# Mutating a minibinder against nitroreductase A

The target was nitroreductase A from Opalinidae sp.

Target sequence: MSKTFLEVIDSRISATQFSDKPVSDEIINQILQILSKCPTARNAHCYHICVVKDEKLKQQVAEHSNNQMWIASAPVLLVFFRDIKKRREVTGSDAEEHFSLVDATIACTYAQLAVENLGLKSRWIGGIDNVNMHKLFGLNPLFVATSVLPIGYVNSELKHNHQPYDMKTVTTFH

Starting binder sequence: GPLNDFDDSPEAIRKKPIVRKLRKILLVIHEAMDEVEAKGKSGEMSKGKAEEVLAALQKKVDVVDDAASLVAQ

Predicted structure:
């Protein structure tokens, strides 16, 4: 069952079609336990995660994801929000408010790798309605959506033909 | 071609500068709500009065939230 870190990195590929196999609450809780260890600005965890299994709510999330209705076919969605109010409470001002976006982004990154490690697939959805998503969950408008992560098992091994990016184009040594 | 590993699908145009300003207004309202809640707990304001003020402030939150949705349409 254990993958090496490099196997997790090598196997990670986006999926848009998922099998009917449900994702257990135990697996979801394992993902959340991994997220509890992610680094956050001032160790404050200024993000919020909605775990979505309800079929109608998944359809609404897909509608709010640029109408990508295939998203609703995933057994579970994780919807990530930055928590702007909490960030302000931690800092006492609106200076560095963007670190709630950093926190939510790190959490989603850990989630995607955790998903791979647990034998599942996902796709990072950035094309979302960050003005209205909070309303689907009864959250106040200072929770601003940052990403949706559809998660599920896949029926066949996925391959992508991407070559690794040439890191020399973005790296300098000093 | 190869599947894009990150969905950045085009979205409806959003008025980000206006939405950012509306969110700053929401922060101010929530700070006032926090102060009213604290005064209700300390007894500086009666519990009933604090509840009335919080309900009035929540209505303002709802109005600003609706304005953000209208701007984003």
């Amino acid at each position: 069952m254990s993958k090496t870190f490099l196997e997790v990195i090598d196997s990670r590929i986006s999926a848009t079609q998922f099998s009917d196999k449900p994702v257990s609450d135990e697996i979801i809780n394992q993902i959340l336990q991994i997220l509890s260890k992610c680094p956050t600005a001032r160790n404050a965890h200024c993000y919020h995660i909605c775990v979505v299994k309800d079929e109608k709510l998944k359809q609404q999330v897909a509608e709010h994801s640029n109408n990508q209705m295939w998203i609703a076919s995933a057994p579970v969605l994780l919807v990530f929000f930055r928590d702007i109010k909490k960030r302000r409470e931690v800092t006492g001002s609106d200076a560095e408010e963007h670190f709630s976006l950093v926190d939510a982004t790190i959490a989603c990154t850990y989630a995607q790798l955790a998903v791979e490690n647990l034998g599942l697939k996902s796709r990072w959805i950035g094309g979302i309605d960050n003005v209205n998503m909070h309303k689907l969950f009864g959250l106040n408008p200072l929770f601003v959506a940052t990403s949706v992560l559809p998660i599920g098992y896949v029926n066949s091994e996925l391959k992508h033909n991407h070559q690794p990016y040439d890191m020399k184009t973005v790296t300098t040594f000093h | 071609g190869p599947l894009n590993d990150f969905d950045d699908s085009p979205e409806a145009i959003r008025k980000k500068p206006i939405v950012r300003k509306l969110r700053k207004i929401l922060l101010v309202i929530h700070e006032a709500m926090d102060e009213v809640e604290a005064k209700g707990k300390s007894g500086e304001m009666s519990k009933g009065k604090a509840e009335e003020v919080l309900a009035a402030l929540q209505k303002k939150v709802d109005v600003v939230d609706d304005a953000a949705s209208l701007v984003a349409q």

All structures and binding outcomes here were computed, and none was checked by experiment.

## Mutant 1

The binder received isoleucine in place of Phe6, aspartate in place of Glu31 and lysine in place of Val61. Predicted binding was reduced, and no reliable pose emerged. Phe6, in the N-terminal loop, had rested on the target's Trp124 and Gly126. Glu31 in helix 1 had paired with target Arg88, and Val61 in helix 2 had touched target Pro141. A shorter acid or a charge in a nonpolar contact could each have hurt, so the starting design remained the running best.

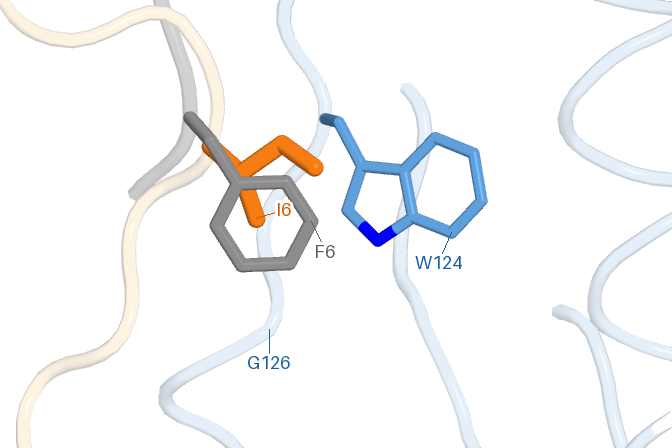
Isoleucine in place of Phe6 is shown near target Trp124 and Gly126, with the old side chain gray, the new one orange and target residues blue. Dashes in these pictures mark polar contacts in a single prediction; the text follows the consensus of the predictions, so the two can differ.

## Mutant 2

Threonine in place of Phe6, tyrosine in place of Leu26 and asparagine in place of Asp65 also reduced predicted binding. The complex could not be modelled with confidence. Leu26 in helix 1 had lain against target Pro141 and Leu142, while Asp65 in helix 2 had hydrogen-bonded to target His134. Tyrosine may have been too bulky, or threonine too small to replace the loop's ring.

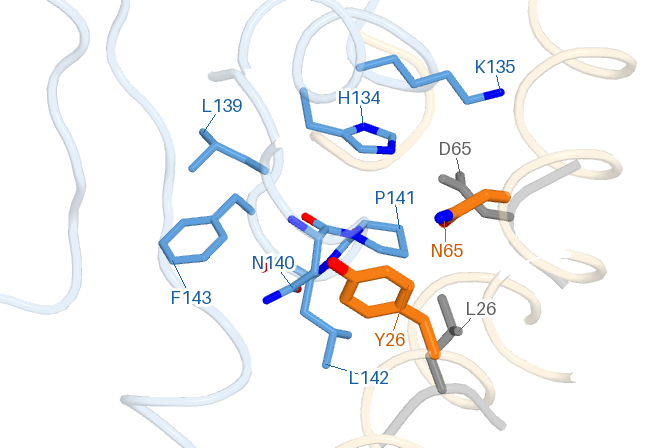
Asparagine in place of Asp65 and tyrosine in place of Leu26 are overlaid on the earlier pose, near target His134, Pro141 and Leu142.

## Mutant 3

With valine in place of Leu26, tyrosine in place of Asp34 and histidine in place of Asp66, predicted binding fell. Again there was no dependable pose. Valine shortened a nonpolar side chain, and tyrosine removed the charge behind helix 1's salt bridge to target Lys85. Asp66 in helix 2 had only grazed target Lys135.

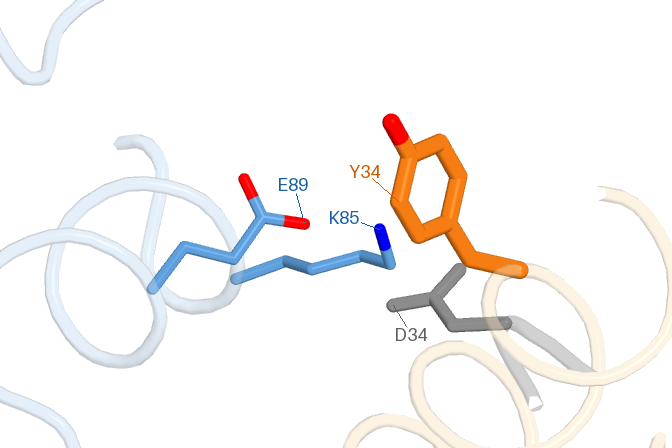
Tyrosine in place of Asp34 is overlaid on the earlier pose, beside target Lys85 and Glu89.

## Mutant 4

This mutant carried glycine in place of Asp34 and methionine in place of Ser69. Its predicted binding was reduced, with its placement uncertain. Glycine could not pair with target Lys85 and tends to loosen helices. Methionine lacked the hydroxyl of Ser69, a helix 2 residue that had hydrogen-bonded to target Asn132 and Lys135.

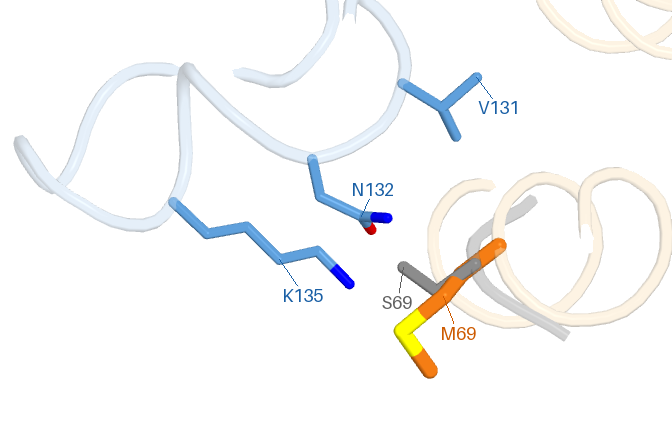
Methionine in place of Ser69 is shown with target Val131, Asn132 and Lys135.

## Mutant 5

Leucine in place of Phe6 and isoleucine in place of Val19 improved predicted binding. Leu6 kept the packing on target Trp124 and Gly126, while position 19 in helix 1 lost its faint touch on target Val131. The pose shifted: binder Pro2 met target Asn66, Ile128 and Asp129, and binder Asp5 gave up its salt bridge to target Arg12. Leucine may have let the loop settle differently, though neither mutation was tested alone. This became the running best.

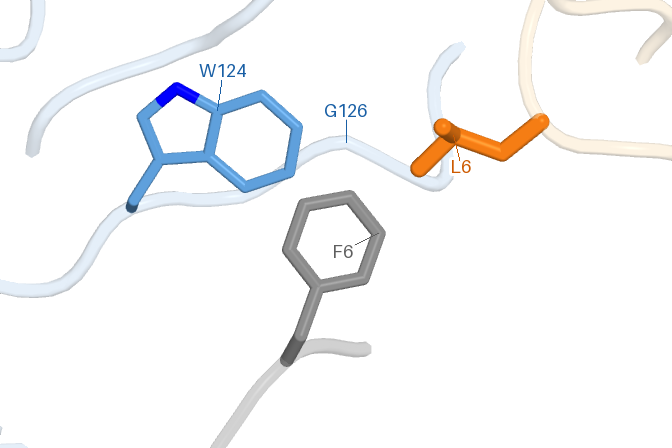
Leucine in place of Phe6 is shown by target Trp124 and Gly126, with the old binder overlaid on the new pose.

## Mutant 6

Next came phenylalanine in place of Leu6, valine in place of Ile19 and lysine in place of Leu26. Predicted binding was sharply reduced, and no credible pose was found. The first two mutations restored the starting sequence, which did have a pose, so that loss pointed to Lys26. Its charge probably suited the nonpolar surface of target Pro141 and Leu142 poorly.

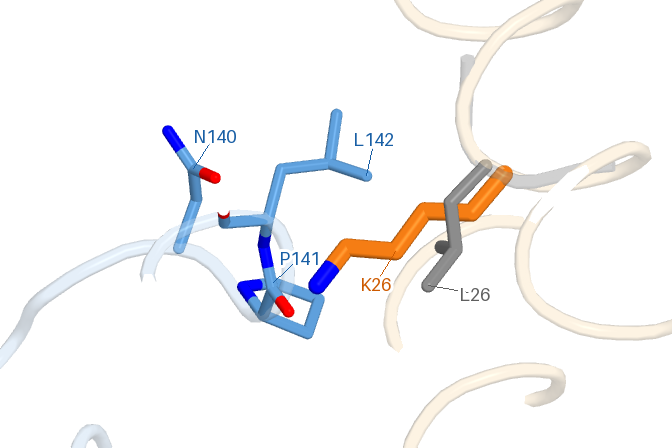
Lysine in place of Leu26 is overlaid on the earlier pose, beside target Asn140, Pro141 and Leu142.

## Mutant 7

Alanine in place of His30 and glycine in place of Ala72 lowered predicted binding. His30 in helix 1 had covered target Lys85, Asn140 and Leu142, but alanine reached only Lys85. Gly72, at the end of helix 2, lost the contact with target Val131. The pose also moved, restoring loop contacts seen at the start. Thinner packing at either position was a plausible cause.

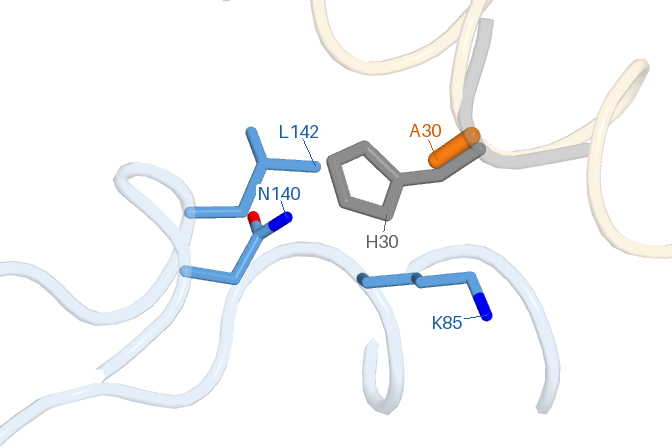
Alanine in place of His30 is shown with target Lys85, Asn140 and Leu142.

## Mutant 8

Helix 1 received alanine in place of Pro17, phenylalanine in place of His30 and lysine in place of Met33. Predicted binding was greatly improved. Phe30 met the same target residues as histidine, and its less polar ring may have better suited Leu142 and the hydrocarbon stem of Lys85. Positions 17 and 33 had no stable target contact before or after, but could have affected the helix, so credit could not be assigned.

The loop also rearranged. Binder Pro2 lost its packing, Asn4 settled on target Gly127, and Asp5 hydrogen-bonded to the backbone of target Gly127 and Ile128. This became the running best.

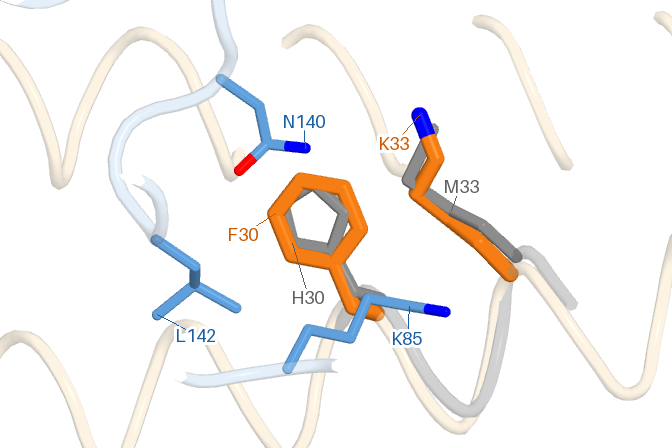
Phenylalanine in place of His30 and lysine in place of Met33 are shown with target Lys85, Asn140 and Leu142.

## Mutant 9

Proline in place of Arg20, isoleucine in place of Leu26 and phenylalanine in place of Leu27, all in helix 1, greatly reduced predicted binding. Ile26 kept leucine's partners. Phe27 retained target Arg88 and Leu142 but traded Ile84 for Lys85. Proline lost arginine's light touch on target Glu97 and may have distorted the helix. The loop's new hold on target Gly127 and Ile128 also gave way.

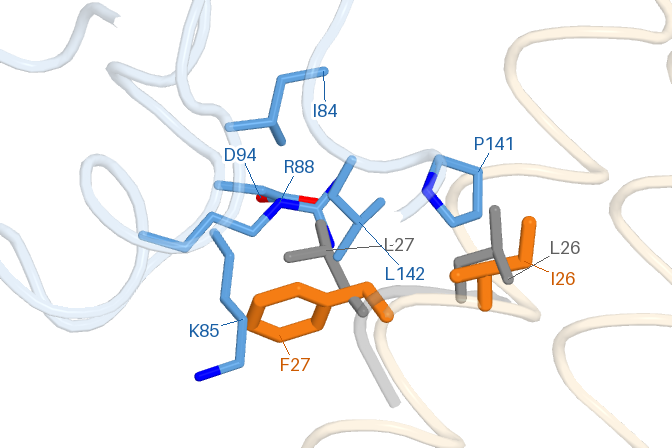
Phenylalanine in place of Leu27 and isoleucine in place of Leu26 are shown near target Ile84, Arg88, Pro141 and Leu142.

## Mutant 10

With alanine in place of Leu3, alanine in place of Leu27 and leucine in place of Asp34, predicted binding dropped steeply. Ala27 touched only target Arg88, losing Ile84 and Leu142. Leu34 lay against target Glu89, relieving a like-charge pairing but forfeiting the salt bridge to Lys85. Position 3 in the loop stayed marginal, although binder Asp5 lost backbone hydrogen bonds. Any of these losses could have contributed.

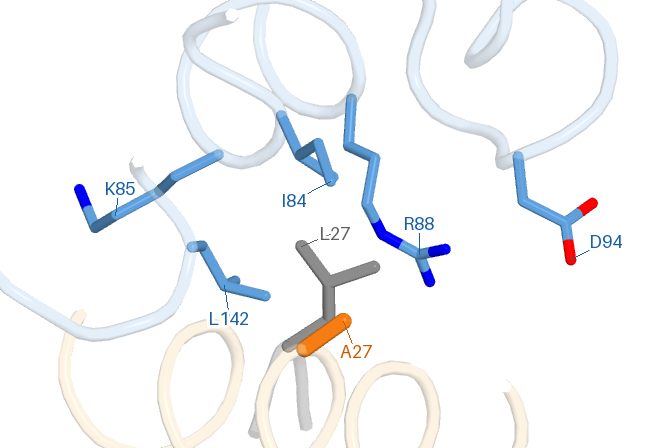
Alanine in place of Leu27 is shown with target Ile84, Arg88 and Leu142.

## Mutant 11

The mutations were threonine in place of Leu3 and valine in place of Ala68. Predicted binding was much reduced, even though both positions gained contact. Thr3 made a backbone hydrogen bond to target Asn130, and Val68 in helix 2 packed on target Val131, which alanine had only brushed. These gains apparently did not offset the loop's lost contacts with target Gly127 and Ile128.

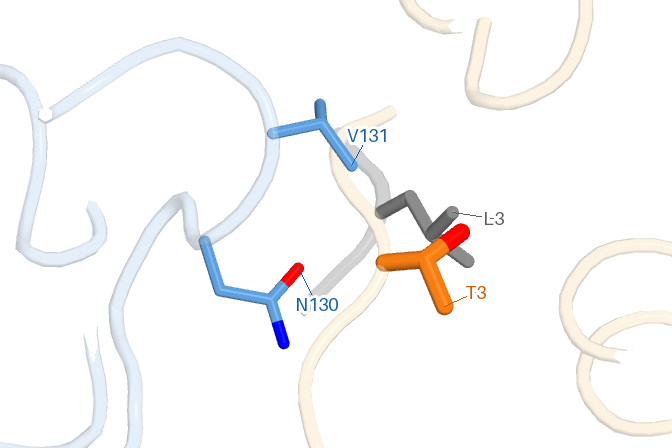
Threonine in place of Leu3 is shown beside target Asn130 and Val131.

## Mutant 12

Valine in place of Arg23, alanine in place of Lys24 and leucine in place of Phe30 cut predicted binding severely. No trustworthy pose remained. Arg23 in helix 1 had hydrogen-bonded to target Asn130, including its backbone, and rested on Val144, a role for which valine lacked both reach and polar groups. Position 30 lost its ring as well, whereas Lys24 had scarcely touched target Asp94.

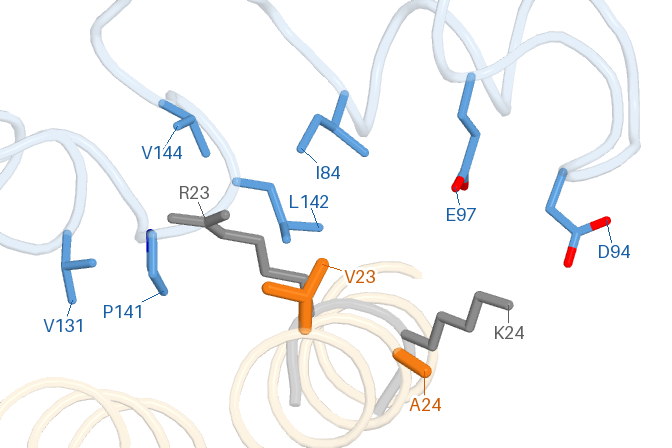
Valine in place of Arg23 and alanine in place of Lys24 are shown near target Asp94, Val131 and Val144.

## Mutant 13

This mutant combined phenylalanine in place of Leu27, lysine in place of Glu31 and asparagine in place of Asp65. The result was a large reduction in predicted binding. Lys31 lost the salt bridge to target Arg88, as expected for a reversed charge, and Phe27 again lost target Ile84. Asn65 preserved the contacts with target His134 and Pro141, making it the least obvious cause. Binder Asp5 also lost its backbone hydrogen bonds.

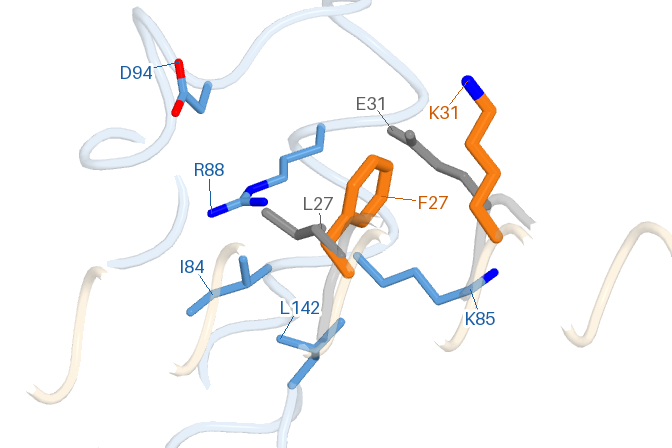
Phenylalanine in place of Leu27 and lysine in place of Glu31 are shown near target Ile84, Lys85, Arg88 and Leu142.

## Mutant 14

Phenylalanine in place of Leu6, alanine in place of Val63 and methionine in place of Ala68 reduced predicted binding. Leu6 had lain on target Gly126 and Gly127, whereas the ring packed on Trp124, and neighbouring binder Asp5 lost its backbone hydrogen bonds. The larger side chain may have displaced the loop. In helix 2, position 63 stayed off the interface and Met68 only skimmed target Val131 and Pro141.

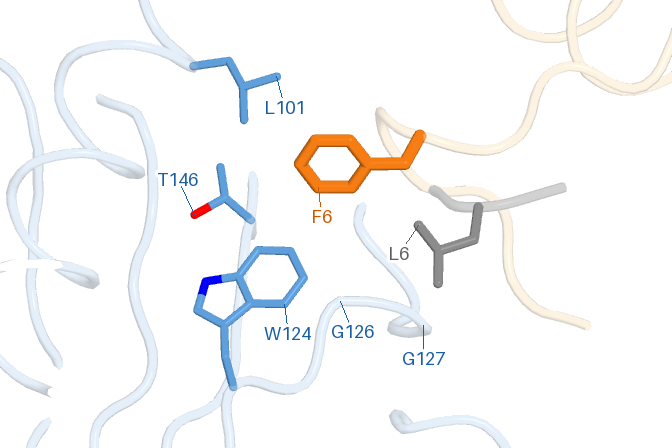
Phenylalanine in place of Leu6 is shown near target Trp124, Gly126 and Gly127.

## Mutant 15

With valine in place of Phe30, methionine in place of Lys39 and methionine in place of Ala68, predicted binding was strongly reduced. Val30 kept target Lys85 and Leu142 but no longer reached Asn140. Position 39 in helix 1 made no lasting contact, and Met68 remained peripheral. Losing the ring was the likeliest explanation, though it was not isolated.

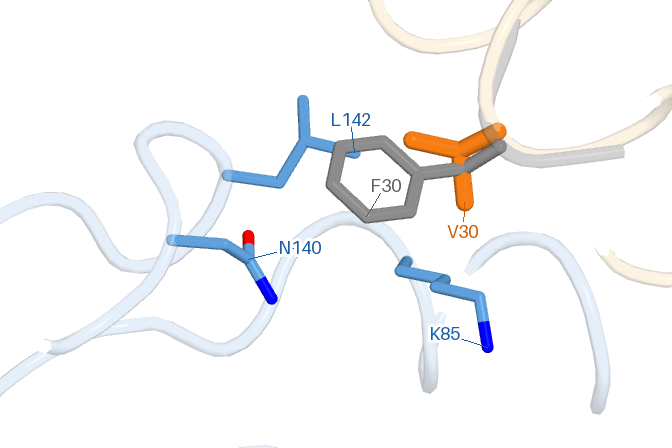
Valine in place of Phe30 is shown with target Lys85, Asn140 and Leu142.

## Mutant 16

The binder took leucine in place of Asn4, histidine in place of Leu6 and tyrosine in place of Lys24. Predicted binding declined. Leu4 only grazed target Gly127, where asparagine had packed, and His6 lost leucine's contacts with target Gly126 and Gly127. Tyr24 made no stable contact. Binder Asp5 shed some of its hydrogen bonds, suggesting a looser loop.

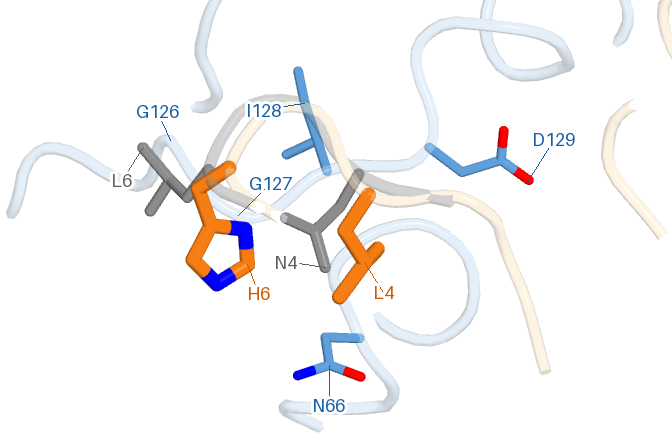
Leucine in place of Asn4 and histidine in place of Leu6 are shown near target Asn66, Gly126, Gly127 and Ile128.

## Mutant 17

Tyrosine in place of Arg23 and glutamine in place of Asp34 brought a large reduction in predicted binding. Tyr23 packed on target Ile84, Leu142 and Val144 but lost the hydrogen bonds to Asn130. Gln34 hydrogen-bonded to target Glu89 instead of pairing with Lys85, and the loop swapped contacts around target Gly127 and Ile128 for others nearby. The added packing apparently could not replace the original polar interactions.

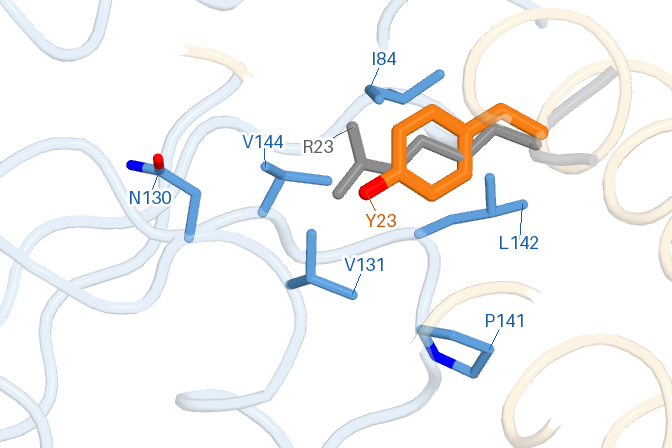
Tyrosine in place of Arg23 is shown near target Ile84, Asn130, Leu142 and Val144.

## Mutant 18

With alanine in place of Lys24, phenylalanine in place of Leu27 and leucine in place of Ala68, predicted binding was greatly reduced. Phe27 kept all of leucine's partners and added target Lys85 and Glu97, so lost packing there did not explain the result. Ala24 lost a faint contact with target Asp94, and Leu68 stayed marginal. The loop again lost contacts with target Gly127 and Ile128, perhaps because a bulkier side chain altered how the binder sat.

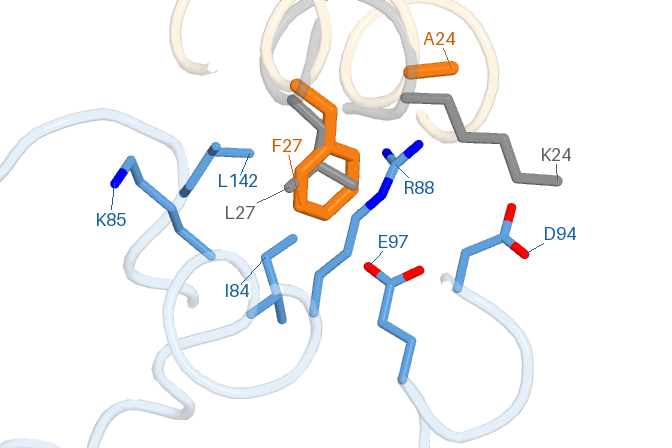
Phenylalanine in place of Leu27 and alanine in place of Lys24 are shown near target Ile84, Arg88, Asp94, Glu97 and Leu142.

## The best design and what the predictions favored

Mutant 8 was the best overall, with a confidently modelled interface and predicted binding greatly improved over the start. It carried Leu6, Ala17, Ile19, Phe30 and Lys33.

Final binder sequence: GPLNDLDDSPEAIRKKAIIRKLRKILLVIFEAKDEVEAKGKSGEMSKGKAEEVLAALQKKVDVVDDAASLVAQ

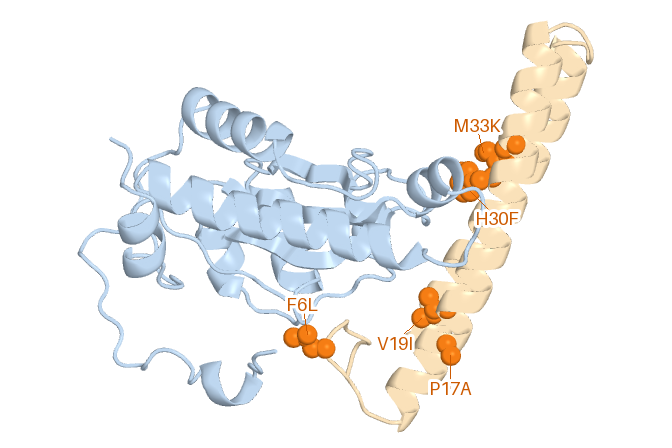
The final complex is shown with the target pale blue, the binder pale orange and side chains that differ from the start as orange spheres.

The predictions favored a nonpolar face on helix 1, with Leu26, Leu27 and Phe30 gathered around target Leu142 and reaching Pro141, Ile84 and Lys85. Polar binder residues flanked it: Arg23 hydrogen-bonded to target Asn130, while Glu31 and Asp34 paired with target Arg88 and Lys85.

In the loop, they favored leucine at position 6 against target Gly126 and Gly127, with binder Asn4 alongside and Asp5 bonded to the target backbone. Most later mutants with reduced predicted binding disturbed this arrangement. On helix 2, the best design kept small nonpolar Val61 and Ala72 on target Pro141 and Val131, and hydrogen-bonding Asp65 and Ser69 by target His134, Asn132 and Lys135.

Because mutations came in groups, most individual preferences remained inferences. The predictions argued against lysine at binder position 26, phenylalanine or alanine at 27, smaller side chains at 30, larger ones at 68, and removing the charges at 23, 31 or 34.